# Tuning an antibody against a bacterial ATP-binding protein

The target is a bacterial ATP-binding protein: MSEAGKLYFLCGKMAAGKSTLARELAQRGAAILLVQDEWLEHLFPDDIVDVPAFAKFSARLRAALTDHICTLLSRGTSVVLDFPGNTRTQRAWFRELLKRAKADHELHFIDAPDELCKAQLRDRSRHLAVGTPWTTDAEFDAITKFFQPPTADEGFNVIRCQRAQGAGDDRREGSATRPIQNTDEPV

The starting binder is an antibody Fv with a heavy and a light chain: VH: EVQLVESGGGLVQPKGSLKLSCAASGFTFSDYFMNWVRQAPGKGLEWVARILIKKNSYATYYADSVKDRFTISRDDSQSMLYLQMNNLKTEDTAMYYCVREKLVLLGSVNSPYFDYWGQGTLVTVSA VL: DIQMTQSTSSLSASLGDRVTISCRASQDIESYLNWYQQKPDGTVKVLIYYTILLISGVPSRFSGSGSGTDYSLTISNLEQEDIATYFCQQVLALPFTFGGGTKLEIK

Folding the sequences together gives this model.
């Protein structure tokens, strides 16, 4: 008896811990983890110099993977997508996958306070070589202003991971402080 | 002080050719992506061409309206940017600006803006 | 190609006024939008990048807002030196397209 697999995808501010949670979900759910940044690094290691290149090649990657992900899900294999999911436009691709595969899903929303995320970004910057680019508080605020948390009209099954303000989740903070974005980004 | 000085504009007939130059000073030219932007009389700004740096094998990009007719190039040893324009059309009549591109890291992606513009050089294509 | 539309080609306003210049993209540009000022003598400078981030040295009376397809540049307390044409530019995708410009004049 074959039941469809489940699709997992994530939403959360910069340095909130999305990549760590994605790995945990894949282990717990016996799911295949797909990480956009790893695919882009392997396919286009020197080409993604700016936003236009990122947009172009990430769109090519999504187009290439769409039918394959749907086939995995329809065959009963669960999939975790560590792909951008912070805007309604980005989440539209996840909705397309769900419609095609008729699969169950979970949208994991890491709801962390801004100051927690900023503190983790500042901690990363203290260990960088002089002259290495990093995201400032002002740039974090600008990026975060355009963050679109999931809303009920989008129709996702949202699983909320609320990070307590001021409490500091040592388990998550340690994991979320790694400079994940620096492995795949041109400088 | 960053300066970009264009030259080589002038009056040319349709199907003619012209080569624009831009002399850069006040910064390490070889570290910056460079662009050409044009403005037809009484009209808005139109991006024309872009060239990356040695690290990116000097990759080039063109607007569809000029592709296969225009060639952007650079000489890092002389801090010069060029635009070779062939098979010119009356629609190519414009002020041509030499433009420096700045990249800013926003999260995990570099975003461009054009932080320094030359004064422009006028190209007139008239039968 | 992503089209950028500035529906108002010309504005007149008085010194001290608050002015808002609109820009619409043909698709979501994810806030990858810059604003430029072109003075009457033709000189161009960048004012704002990423919708809201002010370039160093630009007066704080300039501000940007918007998301998705709809963006704005606001000039508070208009000054004589603000006589210029203002262009938005998207940088999500090549070609880097500009809006048609909004010419600002002082009455």
């Amino acid at each position: 008896m074959s039941e469809a697999g489940k699709l997992y995808f994530l939403c959360g501010k910069m340095a909130a811990g999305k990549s760590t949670l994605a790995r945990e979900l894949a282990q717990r759910g016996a799911a295949i983890l797909l990480v956009q940044d790893e695919w882009l690094e392997h396919l286009f290691p020197d080409d993604i110099v700016d936003v236009p290149a990122f947009a172009k090649f990430s769109a090519r990657l999504r187009a290439a993977l769409t039918d394959h992900i749907c086939t995995l899900l329809s065959r009963g294999t669960s999939v975790v997508l560590d792909f951008p999911g912070n805007t309604r436009t980005q989440r539209a691709w996840f909705r397309e996958l769900l419609k095609r595969a008729k699969a169950d899903h979970e949208l994991h929303f890491i709801d962390a306070p801004d100051e927690l995320c900023k503190a983790q970004l500042r901690d990363r910057s203290r260990h960088l070589a002089v002259g290495t680019p990093w995201t400032t508080d002002a740039e974090f605020d600008a990026i975060t202003k355009f963050f679109q948390p999931p809303t009920a009209d989008e129709g996702f099954n949202v699983i909320r991971c609320q990070r307590a303000q001021g409490a500091g989740d040592d388990r998550r903070e340690g994991s979320a402080t790694r400079p994940i974005q620096n492995t795949d980004e041109p400088v | 002080e960053v300066q970009l000085v264009e030259s080589g504009g002038g009056l040319v007939q349709p199907k003619g050719s012209l080569k624009l130059s831009c002399a850069a000073s006040g910064f390490t030219f070889s570290d910056y992506f460079m662009n050409w932007v044009r403005q037809a009389p009484g009209k808005g700004l139109e991006w024309v061409a872009r060239i990356l740096i040695k690290k990116n094998s000097y990759a080039t990009y063109y607007a569809d309206s000029v592709k296969d007719r225009f060639t952007i190039s650079r000489d890092d040893s002389q801090s010069m940017l060029y635009l070779q324009m062939n098979n010119l059309k009356t629609e190519d009549t414009a002020m041509y600006y030499c433009v420096r591109e700045k990249l800013v890291l926003l999260g995990s992606v570099n975003s461009p803006y054009f932080d320094y513009w030359g004064q422009g050089t006028l190209v007139t294509v008239s039968a | 190609d992503i089209q950028m539309t500035q529906s108002t080609s010309s504005l007149s306003a008085s010194l001290g006024d608050r002015v808002t210049i609109s820009c619409r993209a043909s698709q979501d540009i994810e806030s990858y939008l810059n604003w430029y000022q072109q003075k009457p003598d033709g000189t161009v400078k960048v004012l704002i990048y990423y919708t809201i981030l002010l370039i160093s040295g630009v007066p704080s009376r300039f501000s940007g807002s918007g998301s998705g397809t709809d963006y704005s540049l606001t000039i508070s307390n208009l000054e004589q030196e603000d006589i210029a044409t203002y262009f938005c530019q998207q940088v999500l995708a090549l070609p880097f397209t500009f809006g048609g410009g909004t010419k600002l004049e002082i009455k």

The site includes a target stretch from Val49 to Phe54, where acidic Asp50 sits among hydrophobic residues, a loop from Pro133 to Thr135, and a helix bearing Glu139, Ala142, Ile143 and Phe146. Antibody residues are labelled heavy or light and numbered sequentially along each chain.

Each round makes a mutation in the reference, the best design so far, beginning with the starting antibody. All structures and outcomes here are computed, and none has been checked by experiment.

## Round 1: light tyrosine 50 to leucine

Light Tyr50, in CDR-L2, lies against target Ala142, Ile143 and Phe146. What happens when leucine replaces it?

Prediction: The modelled interaction is about as strong as before, and the reference stays. Leucine keeps only the Ala142 contact, but the pose shifts: heavy Asn56 hydrogen-bonds to the target Asp46 backbone, and light Leu53 meets target Glu139. These gains may offset the lost ring.

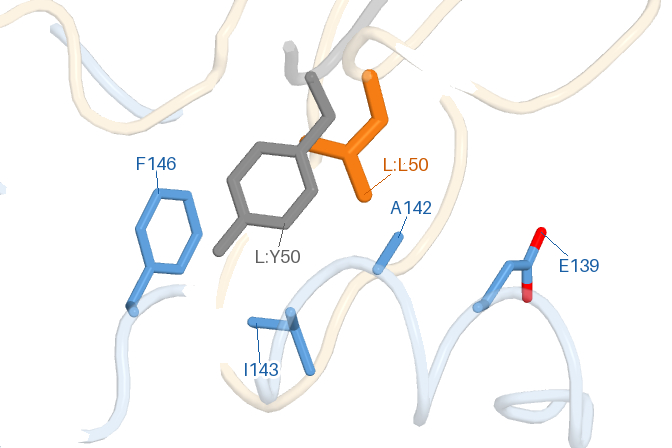
Light tyrosine 50 (gray) to leucine (orange), with target Glu139, Ala142, Ile143 and Phe146 in blue. These views use one predicted model apiece and draw its polar contacts as dashes; the text counts only contacts that most of the models share.

## Round 2: light leucine 53 to asparagine

Also in CDR-L2, light Leu53 rests on target Ala142. How does asparagine, similar in size but polar, compare?

Prediction: The antibody is far less likely to bind, by the model, so leucine stays. No reliable pose emerges to show new contacts. An amide probably pays to shed its water beside an alanine methyl group that offers no hydrogen bond in return.

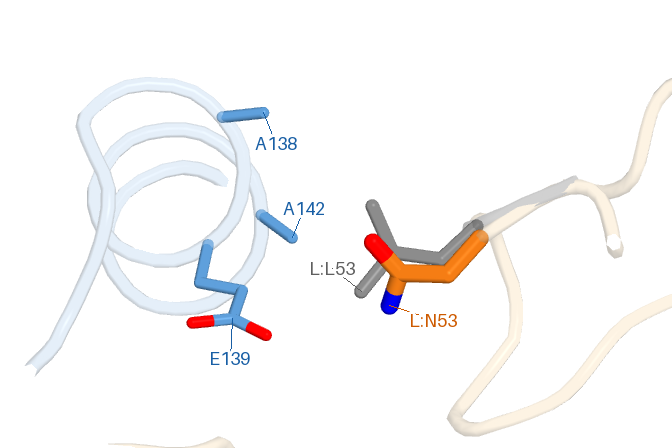
Light leucine 53 to asparagine, overlaid on the reference pose near target Ala138, Glu139 and Ala142.

## Round 3: heavy arginine 50 to lysine

Heavy Arg50, in CDR-H2, forms a salt bridge with target Asp50. What follows if lysine supplies the positive charge?

Prediction: The modelled interaction gets much weaker, with no dependable pose, and arginine is kept. Charge alone seems insufficient. The bridge may need arginine's reach and its flat guanidinium group, which can engage both carboxylate oxygens.

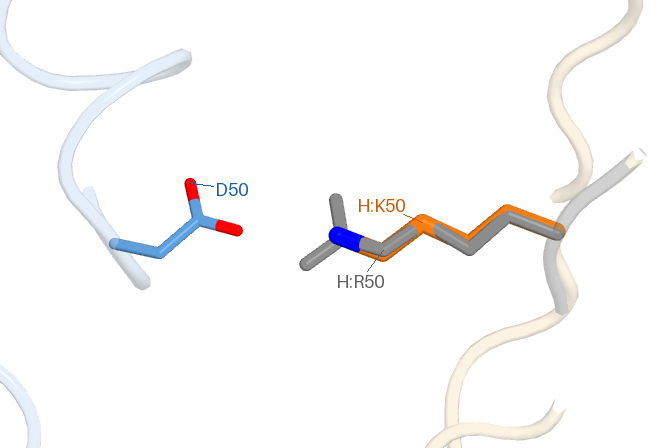
Heavy arginine 50 to lysine, overlaid on the reference pose beside target Asp50.

## Round 4: heavy leucine 106 to glutamine

Heavy Leu106, in CDR-H3, leans against target Glu139. What does glutamine do beside this acidic residue?

Prediction: The mutation is predicted to destabilize the complex greatly and is dropped. The antibody cannot be placed with certainty. Leucine may cover the nonpolar stem of the glutamate, so a charged neighbour need not call for a polar partner.

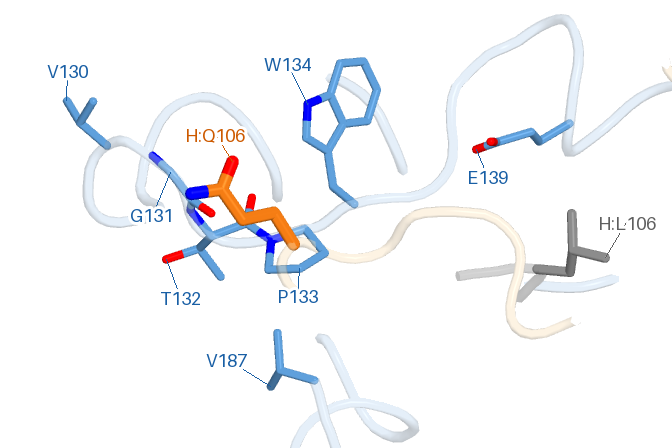
Heavy leucine 106 to glutamine, overlaid on the reference pose near target Pro133, Trp134 and Glu139.

## Round 5: light tyrosine 32 to threonine

Light Tyr32, in CDR-L1, covers target Val51. How does the smaller, branched threonine fare?

Prediction: The modelled interaction gets weaker, leaving the reference unchanged. The pose shifts, and threonine only grazes Val51. It is probably too short to supply the nonpolar surface that the ring provides.

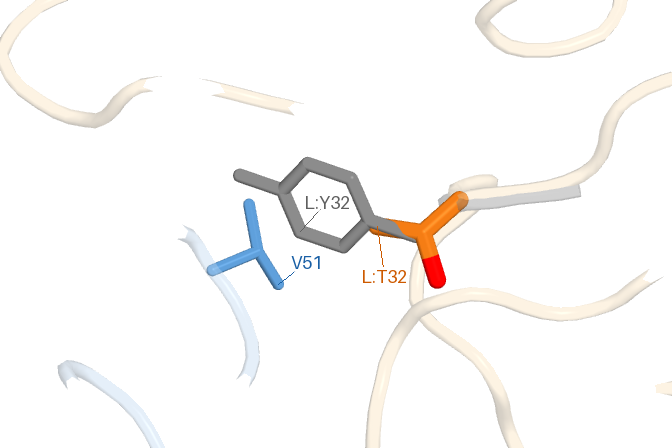
Light tyrosine 32 to threonine, beside target Val51.

## Round 6: heavy asparagine 110 to valine

The backbone of heavy Asn110, in CDR-H3, hydrogen-bonds to that of target Val51. What comes of changing its side chain to valine?

Prediction: Binding becomes less likely, by the model, and asparagine remains. In a shifted pose, valine touches target Asp50 and Phe54, but the backbone bond is gone and heavy Val109 loses target Val51 and Phe54. Heavy Asp31 and Phe33 gain contacts with target Asn182 and Gln181, respectively. Valine branches close to the backbone and may reshape the loop at a cost these gains cannot cover.

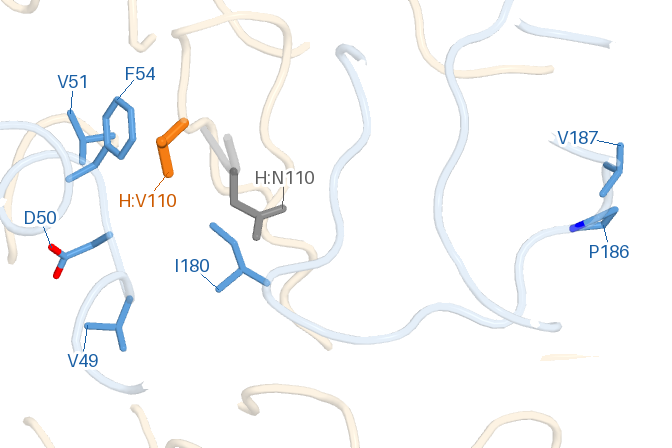
Heavy asparagine 110 to valine, near target Val49, Asp50, Val51 and Phe54.

## Round 7: heavy arginine 50 to aspartate

Heavy Arg50 pairs with target Asp50 in the reference. What is the effect of reversing its charge with aspartate?

Prediction: A large destabilization is predicted, and arginine stays. No trustworthy pose is found. The mutation presumably removes the salt bridge and sets two negative charges near each other.

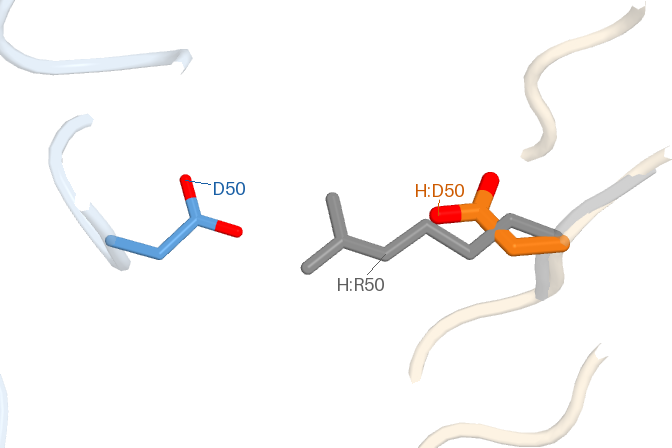
Heavy arginine 50 to aspartate, overlaid on the reference pose beside target Asp50.

## Round 8: light leucine 53 to tryptophan

Light Leu53 makes a hydrophobic contact with target Ala142. What happens with the much larger tryptophan?

Prediction: The modelled interaction gets far weaker, and the mutation is discarded. The pose is too uncertain to assign contacts, but the indole may be too bulky to fit against the helix. Together with round 2, this suggests that both size and polarity matter.

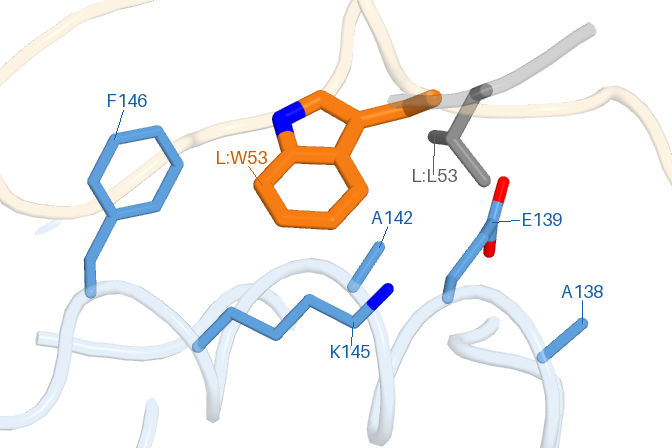
Light leucine 53 to tryptophan, near target Ala138, Glu139, Ala142, Lys145 and Phe146.

## Round 9: light tyrosine 32 to leucine

Light Tyr32 meets target Val51 with an aromatic side chain. How does aliphatic leucine compare?

Prediction: The antibody is about equally likely to bind, by the model, so the reference holds. Leucine maintains the Val51 contact, while the pose shifts and light Leu53 reaches target Glu139. Sufficient hydrophobic bulk appears to matter more here than aromaticity.

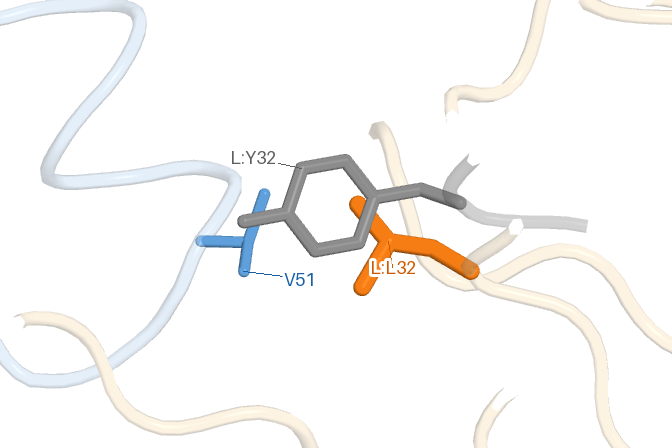
Light tyrosine 32 to leucine, beside target Val51.

## Round 10: light phenylalanine 96 to aspartate

Light Phe96, in CDR-L3, sits against target Pro52. What does aspartate do in its place?

Prediction: The complex is predicted to be much less stable, with no well-defined pose, and phenylalanine is retained. Aromatic rings pack well against proline. Aspartate probably forfeits that packing while bringing a charge into a nonpolar spot.

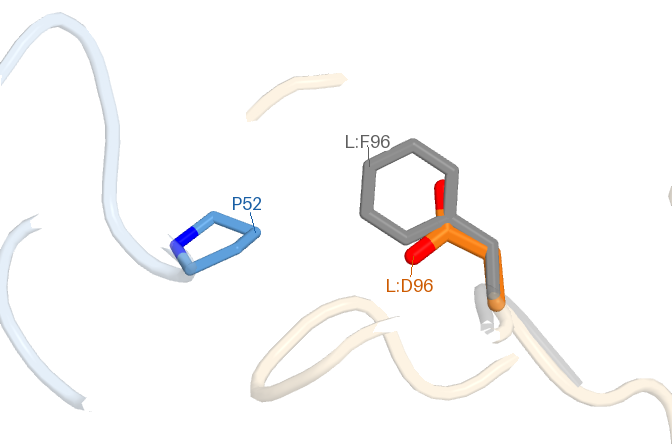
Light phenylalanine 96 to aspartate, overlaid on the reference pose beside target Pro52.

## Round 11: light tyrosine 32 to lysine

Light Tyr32 still contacts target Val51. What if it becomes lysine, a long chain with a charged tip?

Prediction: By the model, binding is far less likely, and tyrosine stays. The antibody finds no convincing placement. Burying a charge against valine is the likely problem, since uncharged leucine is tolerated here.

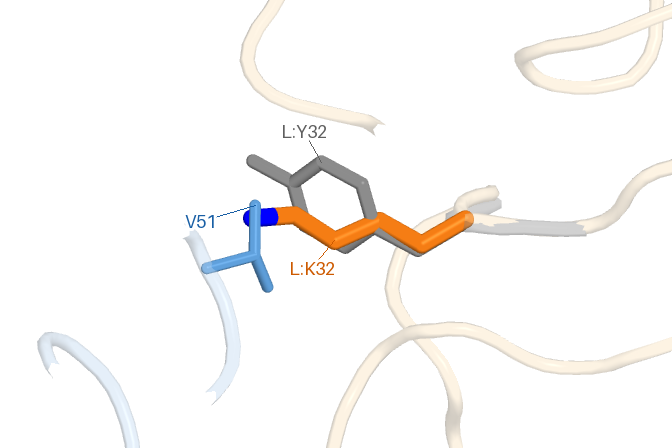
Light tyrosine 32 to lysine, overlaid on the reference pose beside target Val51.

## Round 12: light serine 31 to alanine

Light Ser31, in CDR-L1, touches target Phe146. What results from removing its hydroxyl to leave alanine?

Prediction: The modelled interaction gets much stronger, and this design becomes the reference. Alanine touches the same Phe146, and the pose shifts. The contacts alone do not explain so large a gain, though a methyl group plausibly suits the ring better than a partly buried hydroxyl.

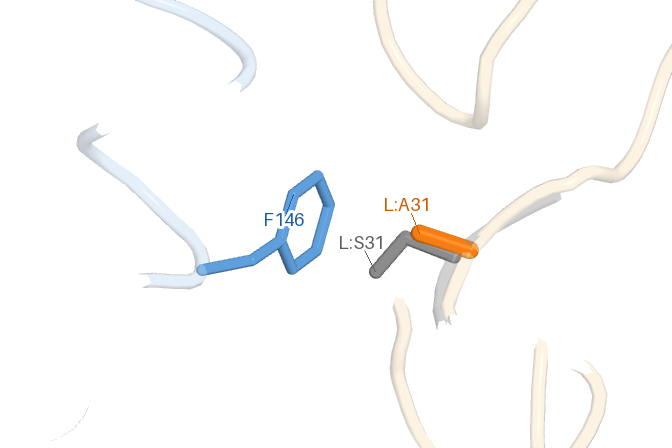
Light serine 31 to alanine, beside target Phe146.

## Round 13: heavy glutamate 101 to threonine

Heavy Glu101, in CDR-H3, lies close to target Asp50, which is also negative. With light Ala31 in place, how does threonine fare here?

Prediction: The mutation is predicted to stabilize the complex and joins the reference. Threonine makes no steady target contact itself, but heavy Leu52 now meets target Val49, heavy Pro112 meets target Asp50, and light Leu94 meets target Pro52. Relieving the repulsion probably lets these surfaces settle together.

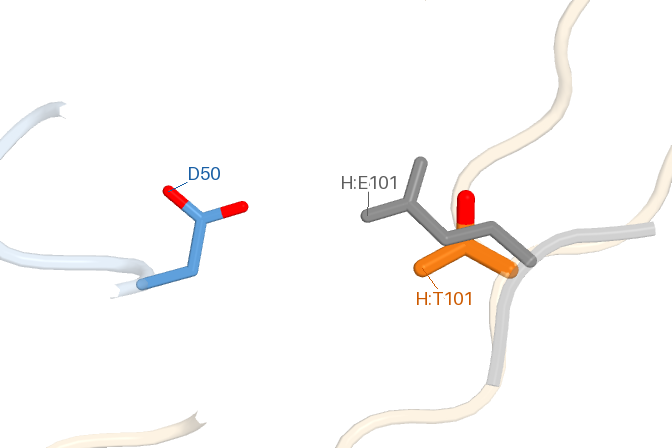
Heavy glutamate 101 to threonine, with target Asp50.

## Round 14: light isoleucine 52 to tryptophan

Light Ile52, in CDR-L2, contacts target Ala142. What changes when tryptophan takes its place?

Prediction: The modelled interaction gets weaker, so isoleucine is kept. Tryptophan spans target Ala142, Lys145 and Phe146, but light Thr51 and Ser67 lose Phe146, and heavy Val109 loses target Asp50. The large ring seems to win its contacts at the expense of existing packing.

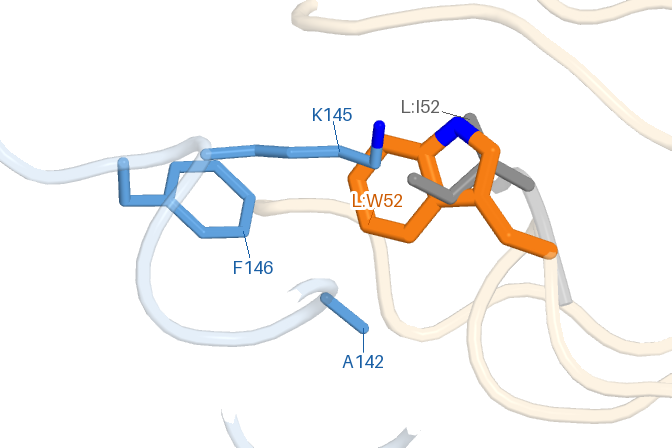
Light isoleucine 52 to tryptophan, near target Ala142, Lys145 and Phe146.

## Round 15: heavy phenylalanine 33 to leucine

Heavy Phe33, in CDR-H1, rests against target Val49. How does leucine perform there?

Prediction: Computed stability is essentially unchanged, as is the reference. Leucine still touches Val49, while heavy Asn56 gains a hydrogen bond to the target Asp46 backbone and heavy Leu103 reaches target Asp50. Either hydrophobic side chain appears adequate for covering the valine.

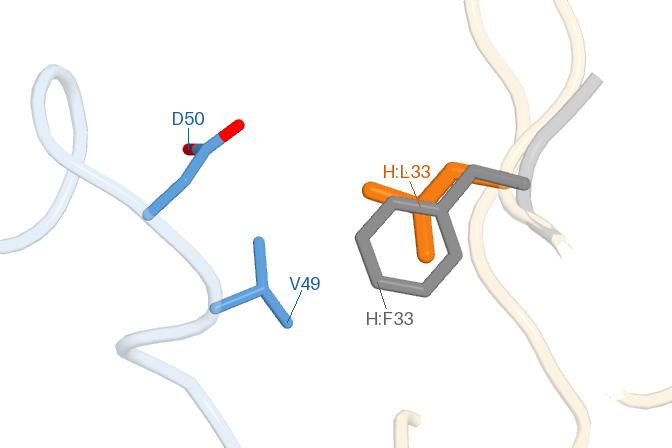
Heavy phenylalanine 33 to leucine, near target Val49 and Asp50.

## Round 16: light leucine 53 to isoleucine

In the current reference, light Leu53 lies along target Ala138, Glu139 and Ala142. What happens with its isomer, isoleucine?

Prediction: The modelled interaction stays about level, and leucine remains. Isoleucine keeps Glu139 and Ala142 but loses Ala138. Alongside asparagine and tryptophan, this points to a preference for a medium-sized aliphatic residue.

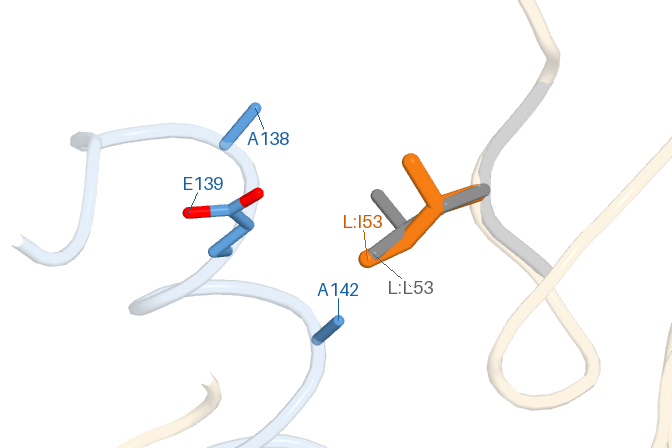
Light leucine 53 to isoleucine, near target Ala138, Glu139 and Ala142.

## The resulting design

The best design combines light serine 31 to alanine with heavy glutamate 101 to threonine. By the model, it is far more likely to bind than the starting antibody, and its interface is predicted with confidence.

Its sequence is: VH: EVQLVESGGGLVQPKGSLKLSCAASGFTFSDYFMNWVRQAPGKGLEWVARILIKKNSYATYYADSVKDRFTISRDDSQSMLYLQMNNLKTEDTAMYYCVRTKLVLLGSVNSPYFDYWGQGTLVTVSA VL: DIQMTQSTSSLSASLGDRVTISCRASQDIEAYLNWYQQKPDGTVKVLIYYTILLISGVPSRFSGSGSGTDYSLTISNLEQEDIATYFCQQVLALPFTFGGGTKLEIK

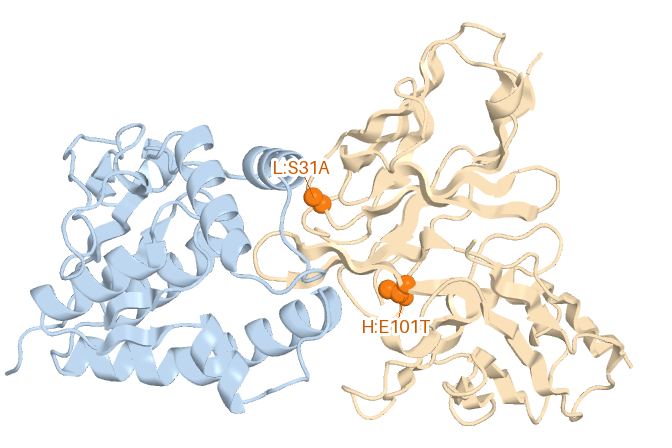
The final complex, with the target pale blue, the antibody pale orange and the mutated side chains as orange spheres.

## What this target wants from a binder

Around target Asp50, the predictions favor arginine at heavy 50 and neutral threonine over glutamate at heavy 101. The neighbouring target Val49, Val51 and Pro52 want hydrophobic cover: phenylalanine or leucine at heavy 33, tyrosine or leucine at light 32, and phenylalanine at light 96. In CDR-H3, the favored design keeps heavy Asn110 bonded to the target Val51 backbone, and the backbones of heavy Leu105 and Gly107 bonded to target Thr135.

Along the helix, the predictions favor well-fitted nonpolar side chains: alanine at light 31 against target Phe146, leucine or isoleucine at light 53 against target Ala142, and leucine at heavy 106 against target Glu139. Light 50 accepts tyrosine or leucine.

They disfavor polar or charged replacements at the hydrophobic contacts, lysine or aspartate at heavy 50, valine at heavy 110, and tryptophan at light 52 or 53.